Side-chain substitutions in a nanobody designed against a hydrogenase chaperone

A binder for this site has to cover exposed nonpolar side chains while accommodating the charged residues and backbone groups that lie among them. The target, a HypC/HybG/HupF family hydrogenase formation chaperone from an unclassified Cellulomonas, presents this mixture across its N-terminus, several strands and loops, and a helix. The binder is a nanobody, numbered sequentially along its chain rather than by an antibody convention. Every structure is predicted, and every effect comes from comparing computed assessments of the interface rather than from measurement.

Target sequence: MCLGEVGRVVELRRGGWARVHTADRTVAVSLVTLDAPVEVGDWVVMHAGFALDRLSVAEAQDALALRAGLSPAATAAPRTPLEGSA

Starting nanobody: QVQLQESGGGLVQAGESLRLSCAASGGTSSIRKMGWFRQAPGKEREFVASINVAKGKTYAMDFVKGRFTISRDNSKNTLYLQMNSLKPEDTAVYYCAALVRYYSGRGPLIPLYWGQGTQVTVSS

Predicted complex (target, then binder):
């Protein structure tokens, strides 16, 4: 199991993709996997360059807060590596 | 927690077909989307196809459209990928994935669960 990365759409581009701001950086993400349009400022959960689902503001805030609670001091035992990198 | 087990991979010749299966168990009622990703040697993992569990709507990437069909048997909690007209460039490890939304305190956890992968090798 791994958690999908949460980010906020900062720019929409042609061809169904967007730039998305995560905690660390801004990345290009394909929106073709979503079943509804998004706007700049919307929140998504993503993996491998694809937006997997849209989050409401409340859901995004809760997801980010929960992940902050997974700090090494709070989660030292159960942290497993994400699935292997490519 | 959700557990995913793929099967159906193997060695086939170009032009042949395979059907992959992914059996889901554990808290399966919380799965919102399921899908297939693949990873070829030396390449990054790439999305192949997905299905919205509640709505049944499917999406497949253009590079497999018309050849691969994703489907799900709700009674068995099993995801399928029918792969027709296979080509050597389809050679990869295929991963089943499930996007889950479950409630933790006041909000959702949105974990992505993965199977261990099944190898598909297409010889020319």
């Amino acid at each position: 199991m791994c958690l999908g990365e949460v980010g906020r759409v900062v720019e929409l581009r042609r061809g169904g993709w967007a730039r998305v701001h995560t905690a660390d950086r801004t990345v290009a993400v394909s929106l073709v996997t979503l079943d509804a349009p998004v706007e700049v400022g919307d929140w998504v959960v993503m993996h491998a360059g694809f937006a997997l689902d849209r989050l409401s503001v409340a859901e995004a805030q809760d997801a980010l807060a929960l992940r902050a609670g997974l700090s090494p001091a709070a989660t030292a035992a159960p942290r497993t590596p994400l699935e292997g990198s490519a | 927690q959700v557990q995913l087990q793929e099967s159906g991979g193997g060695l086939v010749q170009a032009g042949e077909s395979l059907r992959l299966s992914c059996a889901a168990s554990g808290g399966t009622s919380s799965i919102r989307k399921m899908g297939w990703f693949r990873q070829a040697p030396g390449k990054e993992r790439e999305f192949v196809a997905s299905i919205n569990v509640a709505k049944g709507k499917t999406y497949a990437m253009d590079f497999v459209k018309g050849r691969f069909t994703i489907s799900r048997d709700n009674s068995k909690n099993t995801l399928y990928l029918q792969m027709n007209s296979l080509k050597p460039e389809d050679t990869a490890v295929y991963y089943c994935a499930a996007l889950v939304r479950y409630y933790s305190g006041r909000g959702p956890l949105i974990p992505l669960y993965w199977g261990q992968g099944t190898q598909v090798t297409v010889s020319s």

In each round, a script makes one or two substitutions in the parent sequence, meaning the best design so far. Substituted residues always belong to the binder, and the residues they contact belong to the target.

1. Arginine 32 to leucine in CDR1 is combined with leucine 112 to arginine in CDR3. Arg32 forms a salt bridge with the target's Asp53, while Leu112 rests against His47 and Leu52 and shares a backbone hydrogen bond with Cys2. The variant scores below the parent sequence. It cannot be placed reliably on the target, and either the removal of a charge pair or the introduction of charge at a nonpolar contact could be responsible.

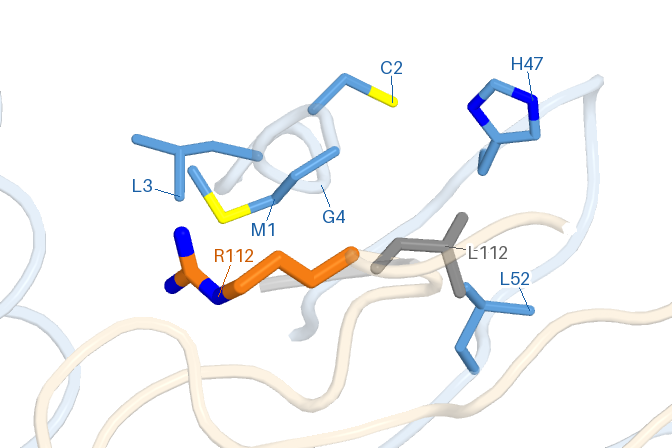
Leucine 112 to arginine, overlaid on the earlier pose near target Cys2, His47 and Leu52, with the old side chain gray, the new one orange and target residues blue. Throughout, dashed lines are the polar contacts of just the one model drawn; some don't hold up in repeat predictions, and the text doesn't count them.

2. Leucine 112 to lysine alters the same contact with His47 and Leu52, this time alone. It scores below the parent sequence, again without a dependable pose. A change at position 112 is therefore enough to unsettle the model, probably because a charged group is costly to bury there.

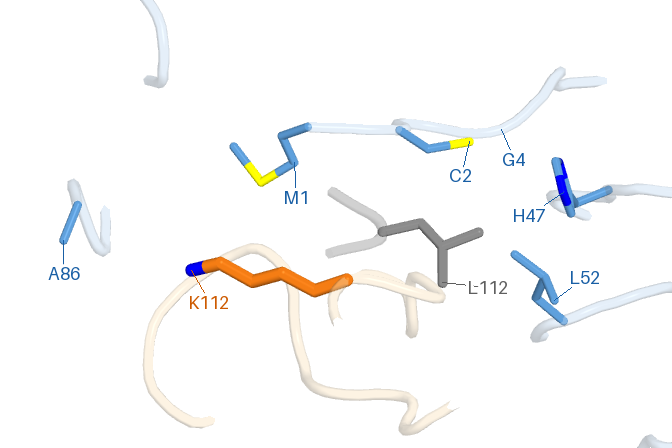
Leucine 112 to lysine, with target Cys2, His47 and Leu52.

3. Arginine 106 to glycine and isoleucine 110 to leucine both fall in CDR3. Arg106 only grazes the target's Asp62, whereas Ile110 lies against Val45 and Leu55. The pair scores above the parent sequence and is carried forward. In a shifted pose, Gly106 remains marginal, while Leu110 keeps both nonpolar contacts and hydrogen-bonds through its backbone to Gly4 and His47. The binder's Tyr59 also gains contact with Leu34 and Asp35. Glycine's flexibility or leucine's different branching may seat the loop better, but their effects cannot be separated.

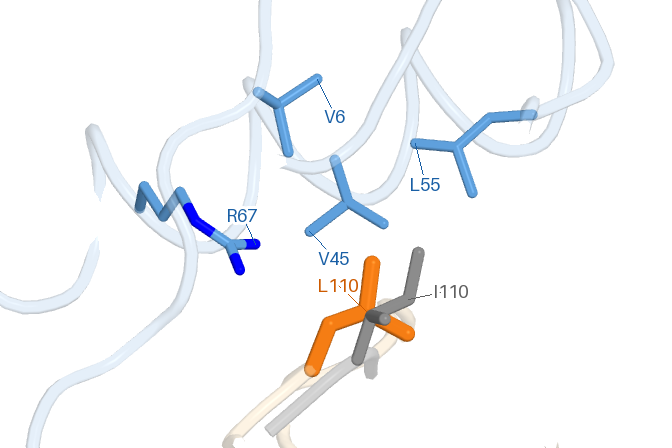
Isoleucine 110 to leucine, with target Val6, Val45, Leu55 and Arg67.

4. Glycine 105 to aspartate changes a CDR3 residue that brushes the target's Leu66. The result scores below the parent sequence. Asp105 finds no lasting partner, the binder's Tyr59 loses its recent contacts, and Arg32 no longer lies against Asp53. The loop may need glycine's backbone freedom, or a carboxylate may be unwelcome near a helix bearing Glu59 and Asp62.

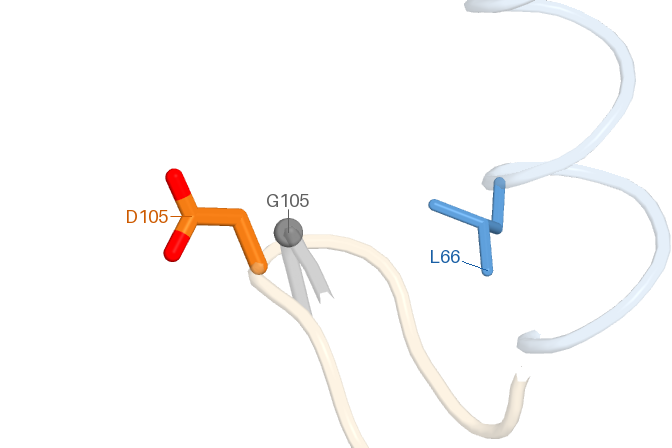
Glycine 105 to aspartate, with target Leu66.

5. Proline 108 to isoleucine is paired with leucine 109 to serine. In CDR3, Pro108 touches Asp62 and Ala63 of the target helix and accepts a backbone hydrogen bond from Arg67, while Leu109 covers Leu3 and Leu66. This combination scores below the parent sequence. The pose moves, leaving Ile108 against Glu59 and Ser109 scarcely reaching the two leucines. Lost nonpolar cover is a plausible cause, although isoleucine may contribute.

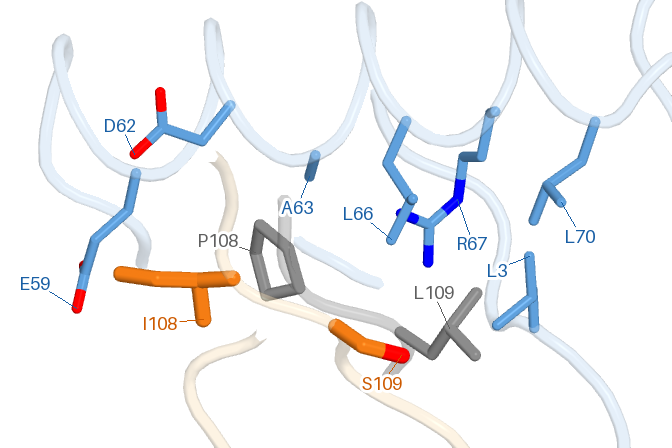
Proline 108 to isoleucine and leucine 109 to serine, with target Leu3, Glu59, Asp62, Ala63, Leu66 and Arg67.

6. Glycine 105 to methionine accompanies leucine 110 to histidine. Gly105 lies at the edge of the target's Leu66, and Leu110 contacts Val45 and Leu55 while bonding through its backbone to Gly4 and His47. The variant scores far below the parent sequence, and no trustworthy complex emerges. A polar ring probably suits the aliphatic patch poorly, though replacing the glycine could also distort the loop.

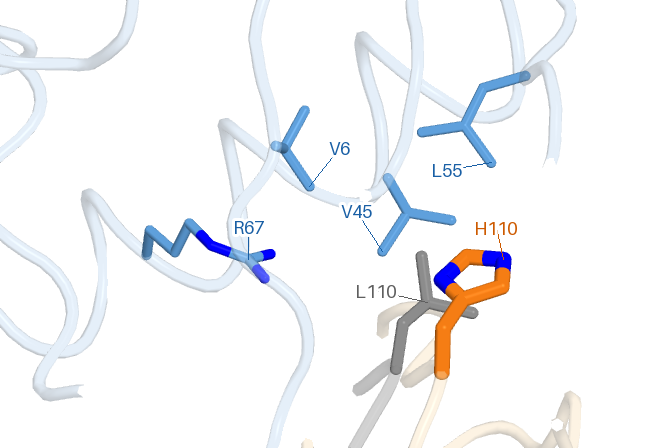
Leucine 110 to histidine, with target Val6, Val45, Leu55 and Arg67.

7. Arginine 32 to lysine is made with leucine 112 to histidine. Arg32 now forms salt bridges with the target's Asp53 and Glu59 and bonds to the backbone of Arg54, while Leu112 still meets His47 and Leu52. Together the substitutions score far below the parent sequence, with the binder's placement uncertain. Lysine keeps the charge but may be unable to serve as many partners, and histidine brings polarity to a position where lysine was unfavorable in round 2.

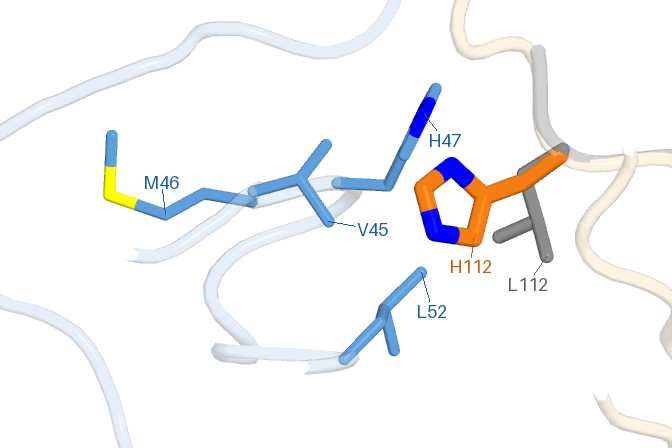
Leucine 112 to histidine, overlaid on the earlier pose, with target Val45, Met46, His47 and Leu52.

8. Leucine 109 to methionine exchanges one nonpolar side chain for another against the target's Leu3 and Leu66. Methionine scores below the parent sequence. It retains both contacts and adds a backbone hydrogen bond to Arg67, so the contacts do not explain the result.

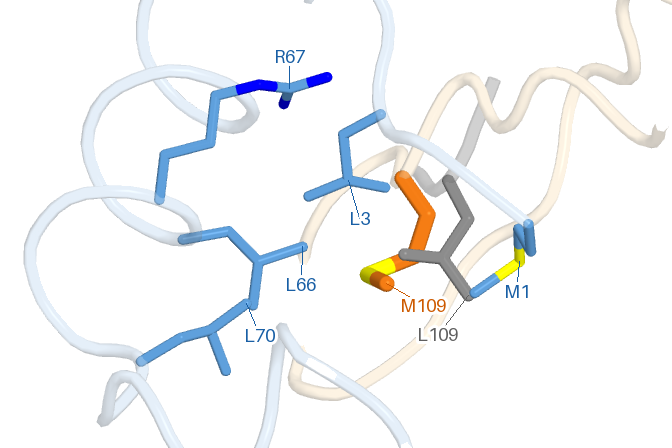
Leucine 109 to methionine, with target Leu3, Leu66 and Arg67.

9. Asparagine 52 to tyrosine changes a CDR2 residue that has no consistent partner in the current pose. The variant scores above the parent sequence and takes its place. Tyr52 both leans on the target's Asp53 and hydrogen-bonds to it. The longer side chain probably spans a gap that asparagine leaves open, offering a ring for contact and a hydroxyl suited to the carboxylate.

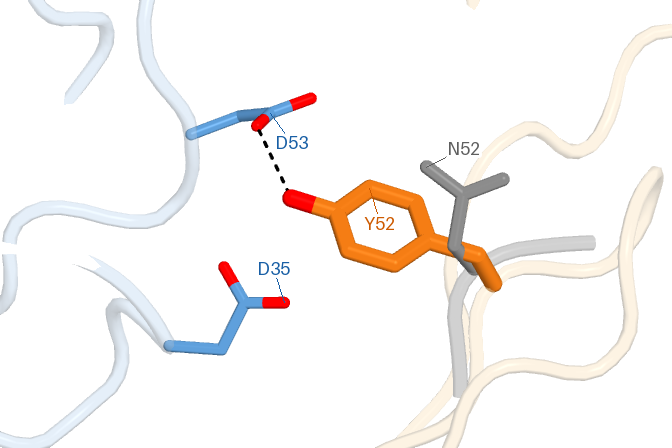
Asparagine 52 to tyrosine, with target Asp35 and Asp53.

10. Lysine 33 to glycine in CDR1 is joined by lysine 57 to arginine in CDR2. Lys33 hydrogen-bonds to the backbone of the target's Thr33 and Leu52, and Lys57 pairs with Asp35. The design scores far below the parent sequence and has no well-defined pose. Arginine could in principle preserve the salt bridge, whereas glycine cannot replace lysine's side-chain bonds, making position 33 the likelier cause.

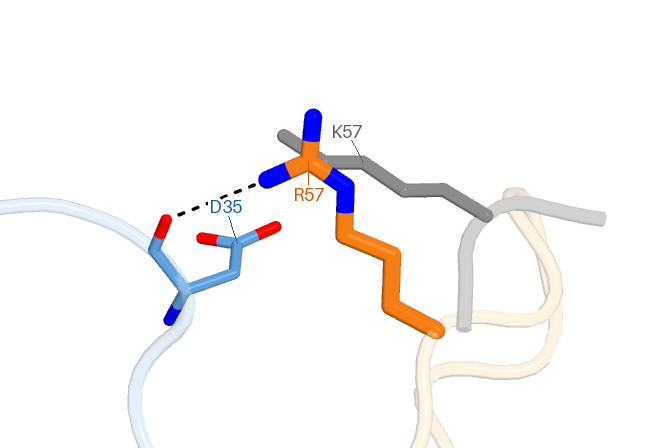
Lysine 57 to arginine, with target Asp35.

11. Proline 111 to tyrosine replaces a CDR3 residue lying against the target's Met1 and Leu3. Tyrosine scores far below the parent sequence. It keeps both contacts, but the binder's Pro108 loses Ala63 and Leu109 loses a backbone hydrogen bond to Arg67. The bulky ring may displace the preceding stretch of loop from the helix.

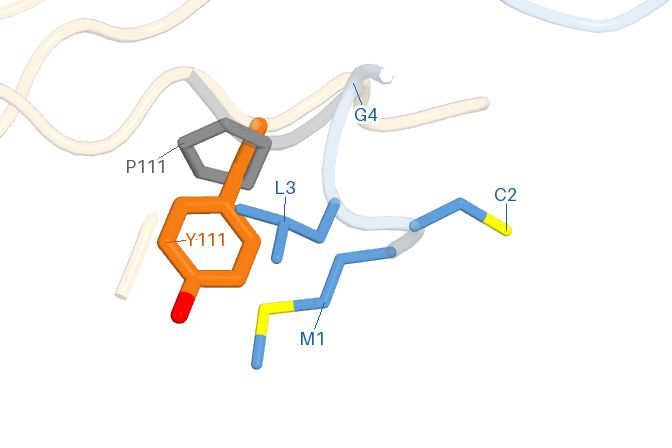
Proline 111 to tyrosine, with target Met1, Cys2, Leu3 and Gly4.

12. Glycine 105 to aspartate returns alongside tyrosine 113 to arginine. Gly105 skims the target's Leu66, and Tyr113, also in CDR3, lies against Met1. The pair scores far below the parent sequence. The pose shifts, neither new residue holds a contact, and the binder's Pro111 also leaves Met1. Aspartate was already unfavorable alone, but uncovering the methionine probably adds to the cost.

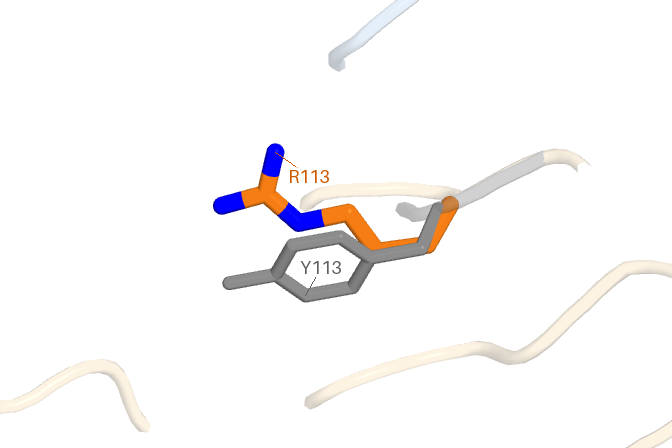
Tyrosine 113 to arginine, with the old binder overlaid on the new pose and no target residue close enough to draw.

13. Proline 108 to leucine revisits the contact with the target's Asp62 and Ala63. Scoring above the parent sequence, this variant becomes the next parent. Leu108 extends the contact to Glu59 and hydrogen-bonds through its backbone to Asp62 and Arg67, while the binder's Tyr103 gains contact and a hydrogen bond with Asp62. Replacing proline frees a backbone amide, and leucine's shape appears to suit the helix surface. The isoleucine variant of round 5 also had that amide, but carried Ser109 as well.

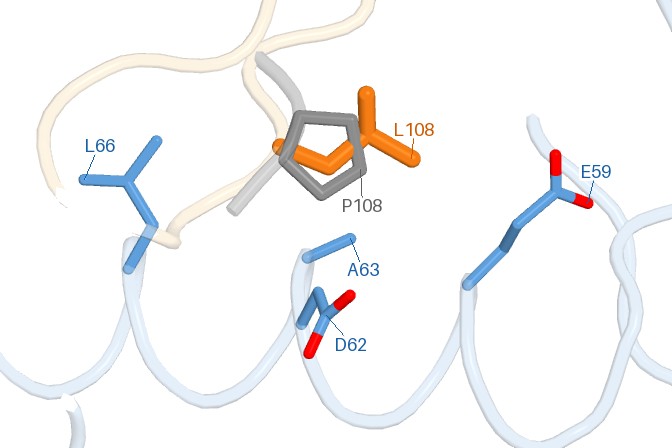
Proline 108 to leucine, with target Glu59, Asp62, Ala63 and Leu66.

14. Serine 104 to threonine and leucine 112 to valine are made together in CDR3. Ser104 lightly touches the target's Leu66, while Leu112 contacts His47 and Leu52 and bonds to the Cys2 backbone. The variant scores above the parent sequence, and both substitutions are retained. Their contacts are unchanged, but the binder's Leu99 moves from Leu52 to Val45, and framework Trp114 gains a hydrogen bond to His47. The smaller valine may let its neighbors settle, although a contribution from threonine cannot be excluded.

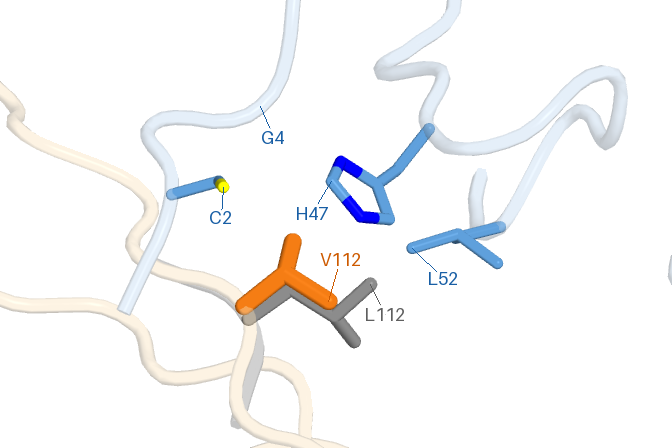
Leucine 112 to valine, with target Cys2, Gly4, His47 and Leu52.

15. Arginine 101 to glycine is combined with proline 111 to alanine, both in CDR3. Arg101 forms a salt bridge with the target's Glu59, and Pro111 touches Met1. The variant scores about level with the parent sequence, which is kept. Ala111 still reaches Met1, but Gly101 has no stable partner, and the binder's Leu108 and Leu109 lose their bonds to Arg67. The salt bridge seems dispensable in this combination, and position 111 tolerates a small residue.

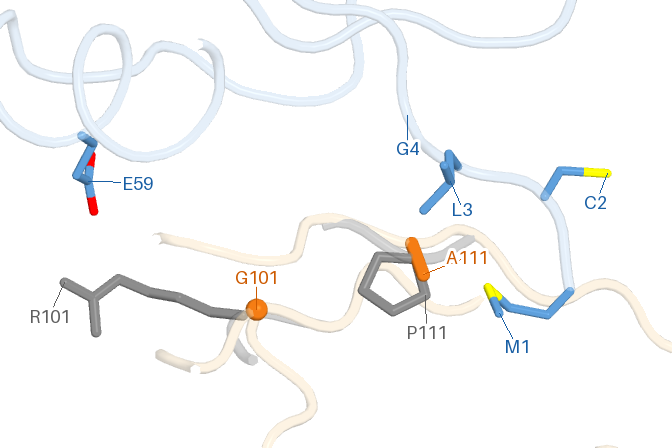
Proline 111 to alanine and arginine 101 to glycine, with target Met1, Cys2, Leu3, Gly4 and Glu59.

16. Lysine 33 to isoleucine is paired with leucine 108 to methionine. Lys33 bonds to the backbone of the target's Thr33 and Leu52, while Leu108 spans Glu59, Asp62 and Ala63 and bonds to Asp62 and Arg67. The design scores far below the parent sequence, and its position on the target is unresolved. As in round 10, losing the lysine's amino group is a likely cause, though neither round isolates it.

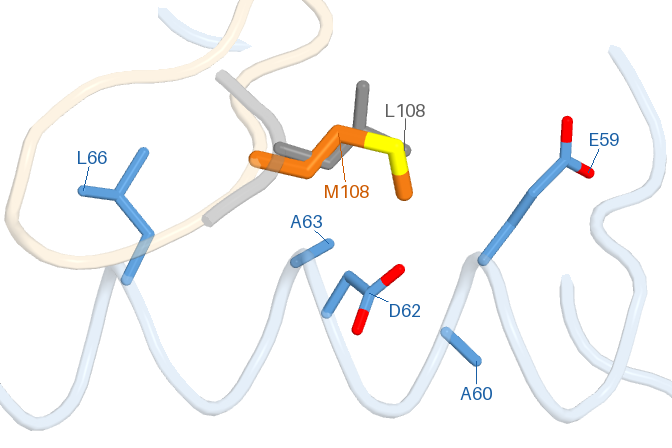
Leucine 108 to methionine, overlaid on the earlier pose, with target Glu59, Asp62, Ala63 and Leu66.

17. Leucine 108 to glutamine places a polar side chain where leucine meets the target's Glu59, Asp62 and Ala63. Glutamine scores below the parent sequence. It keeps the Asp62 contact and the bond to Arg67, but loses Glu59, Ala63 and the backbone bond to Asp62, while the binder's Tyr103 loses its hydrogen bond to Asp62. Since glutamine also has a free backbone amide, leucine's advantage probably depends on its nonpolar shape.

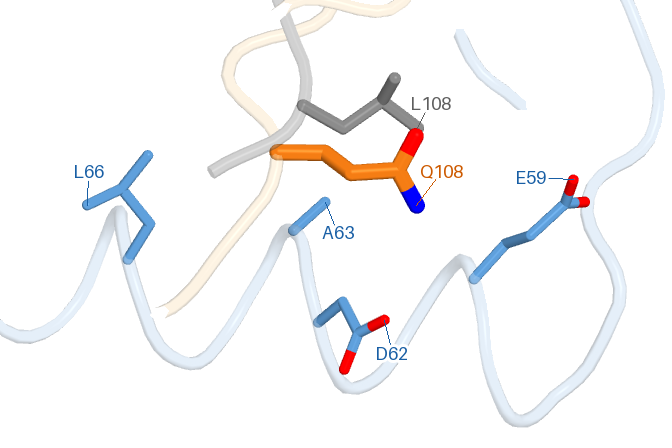
Leucine 108 to glutamine, with target Glu59, Asp62, Ala63 and Leu66.

The best design is that of round 14, which carries Tyr52, Thr104, Gly106, Leu108, Leu110 and Val112. It scores far above the starting nanobody, and its interface is predicted with confidence.

Final nanobody: QVQLQESGGGLVQAGESLRLSCAASGGTSSIRKMGWFRQAPGKEREFVASIYVAKGKTYAMDFVKGRFTISRDNSKNTLYLQMNSLKPEDTAVYYCAALVRYYTGGGLLLPVYWGQGTQVTVSS

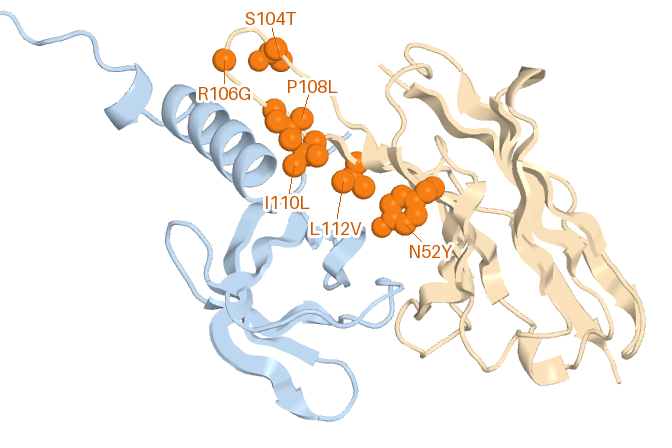
The final complex, with the target pale blue, the binder pale orange and the side chains that differ from the start as orange spheres.

The predictions favor a nonpolar CDR3 segment secured by backbone hydrogen bonds. Leucine suits binder position 108 against the target helix, 109 against Leu3 and Leu66, and 110 against Val45 and Leu55. Position 111 favors a compact residue beside the target's Met1, which Tyr113 also covers, and 112 favors an aliphatic one against His47 and Leu52. Around this segment, the preferred models have Tyr52 bonded to the target's Asp53, Arg32 paired with Asp53 and Glu59, Lys57 paired with Asp35, and Lys33 bonded to the target backbone, although the last three are tested only in combinations.

Single substitutions argue against aspartate at binder position 105, glutamine at 108, methionine at 109, tyrosine at 111 and lysine at 112. Paired substitutions more tentatively discourage polar or charged replacements at 109, 110 and 113, and the removal of Lys33.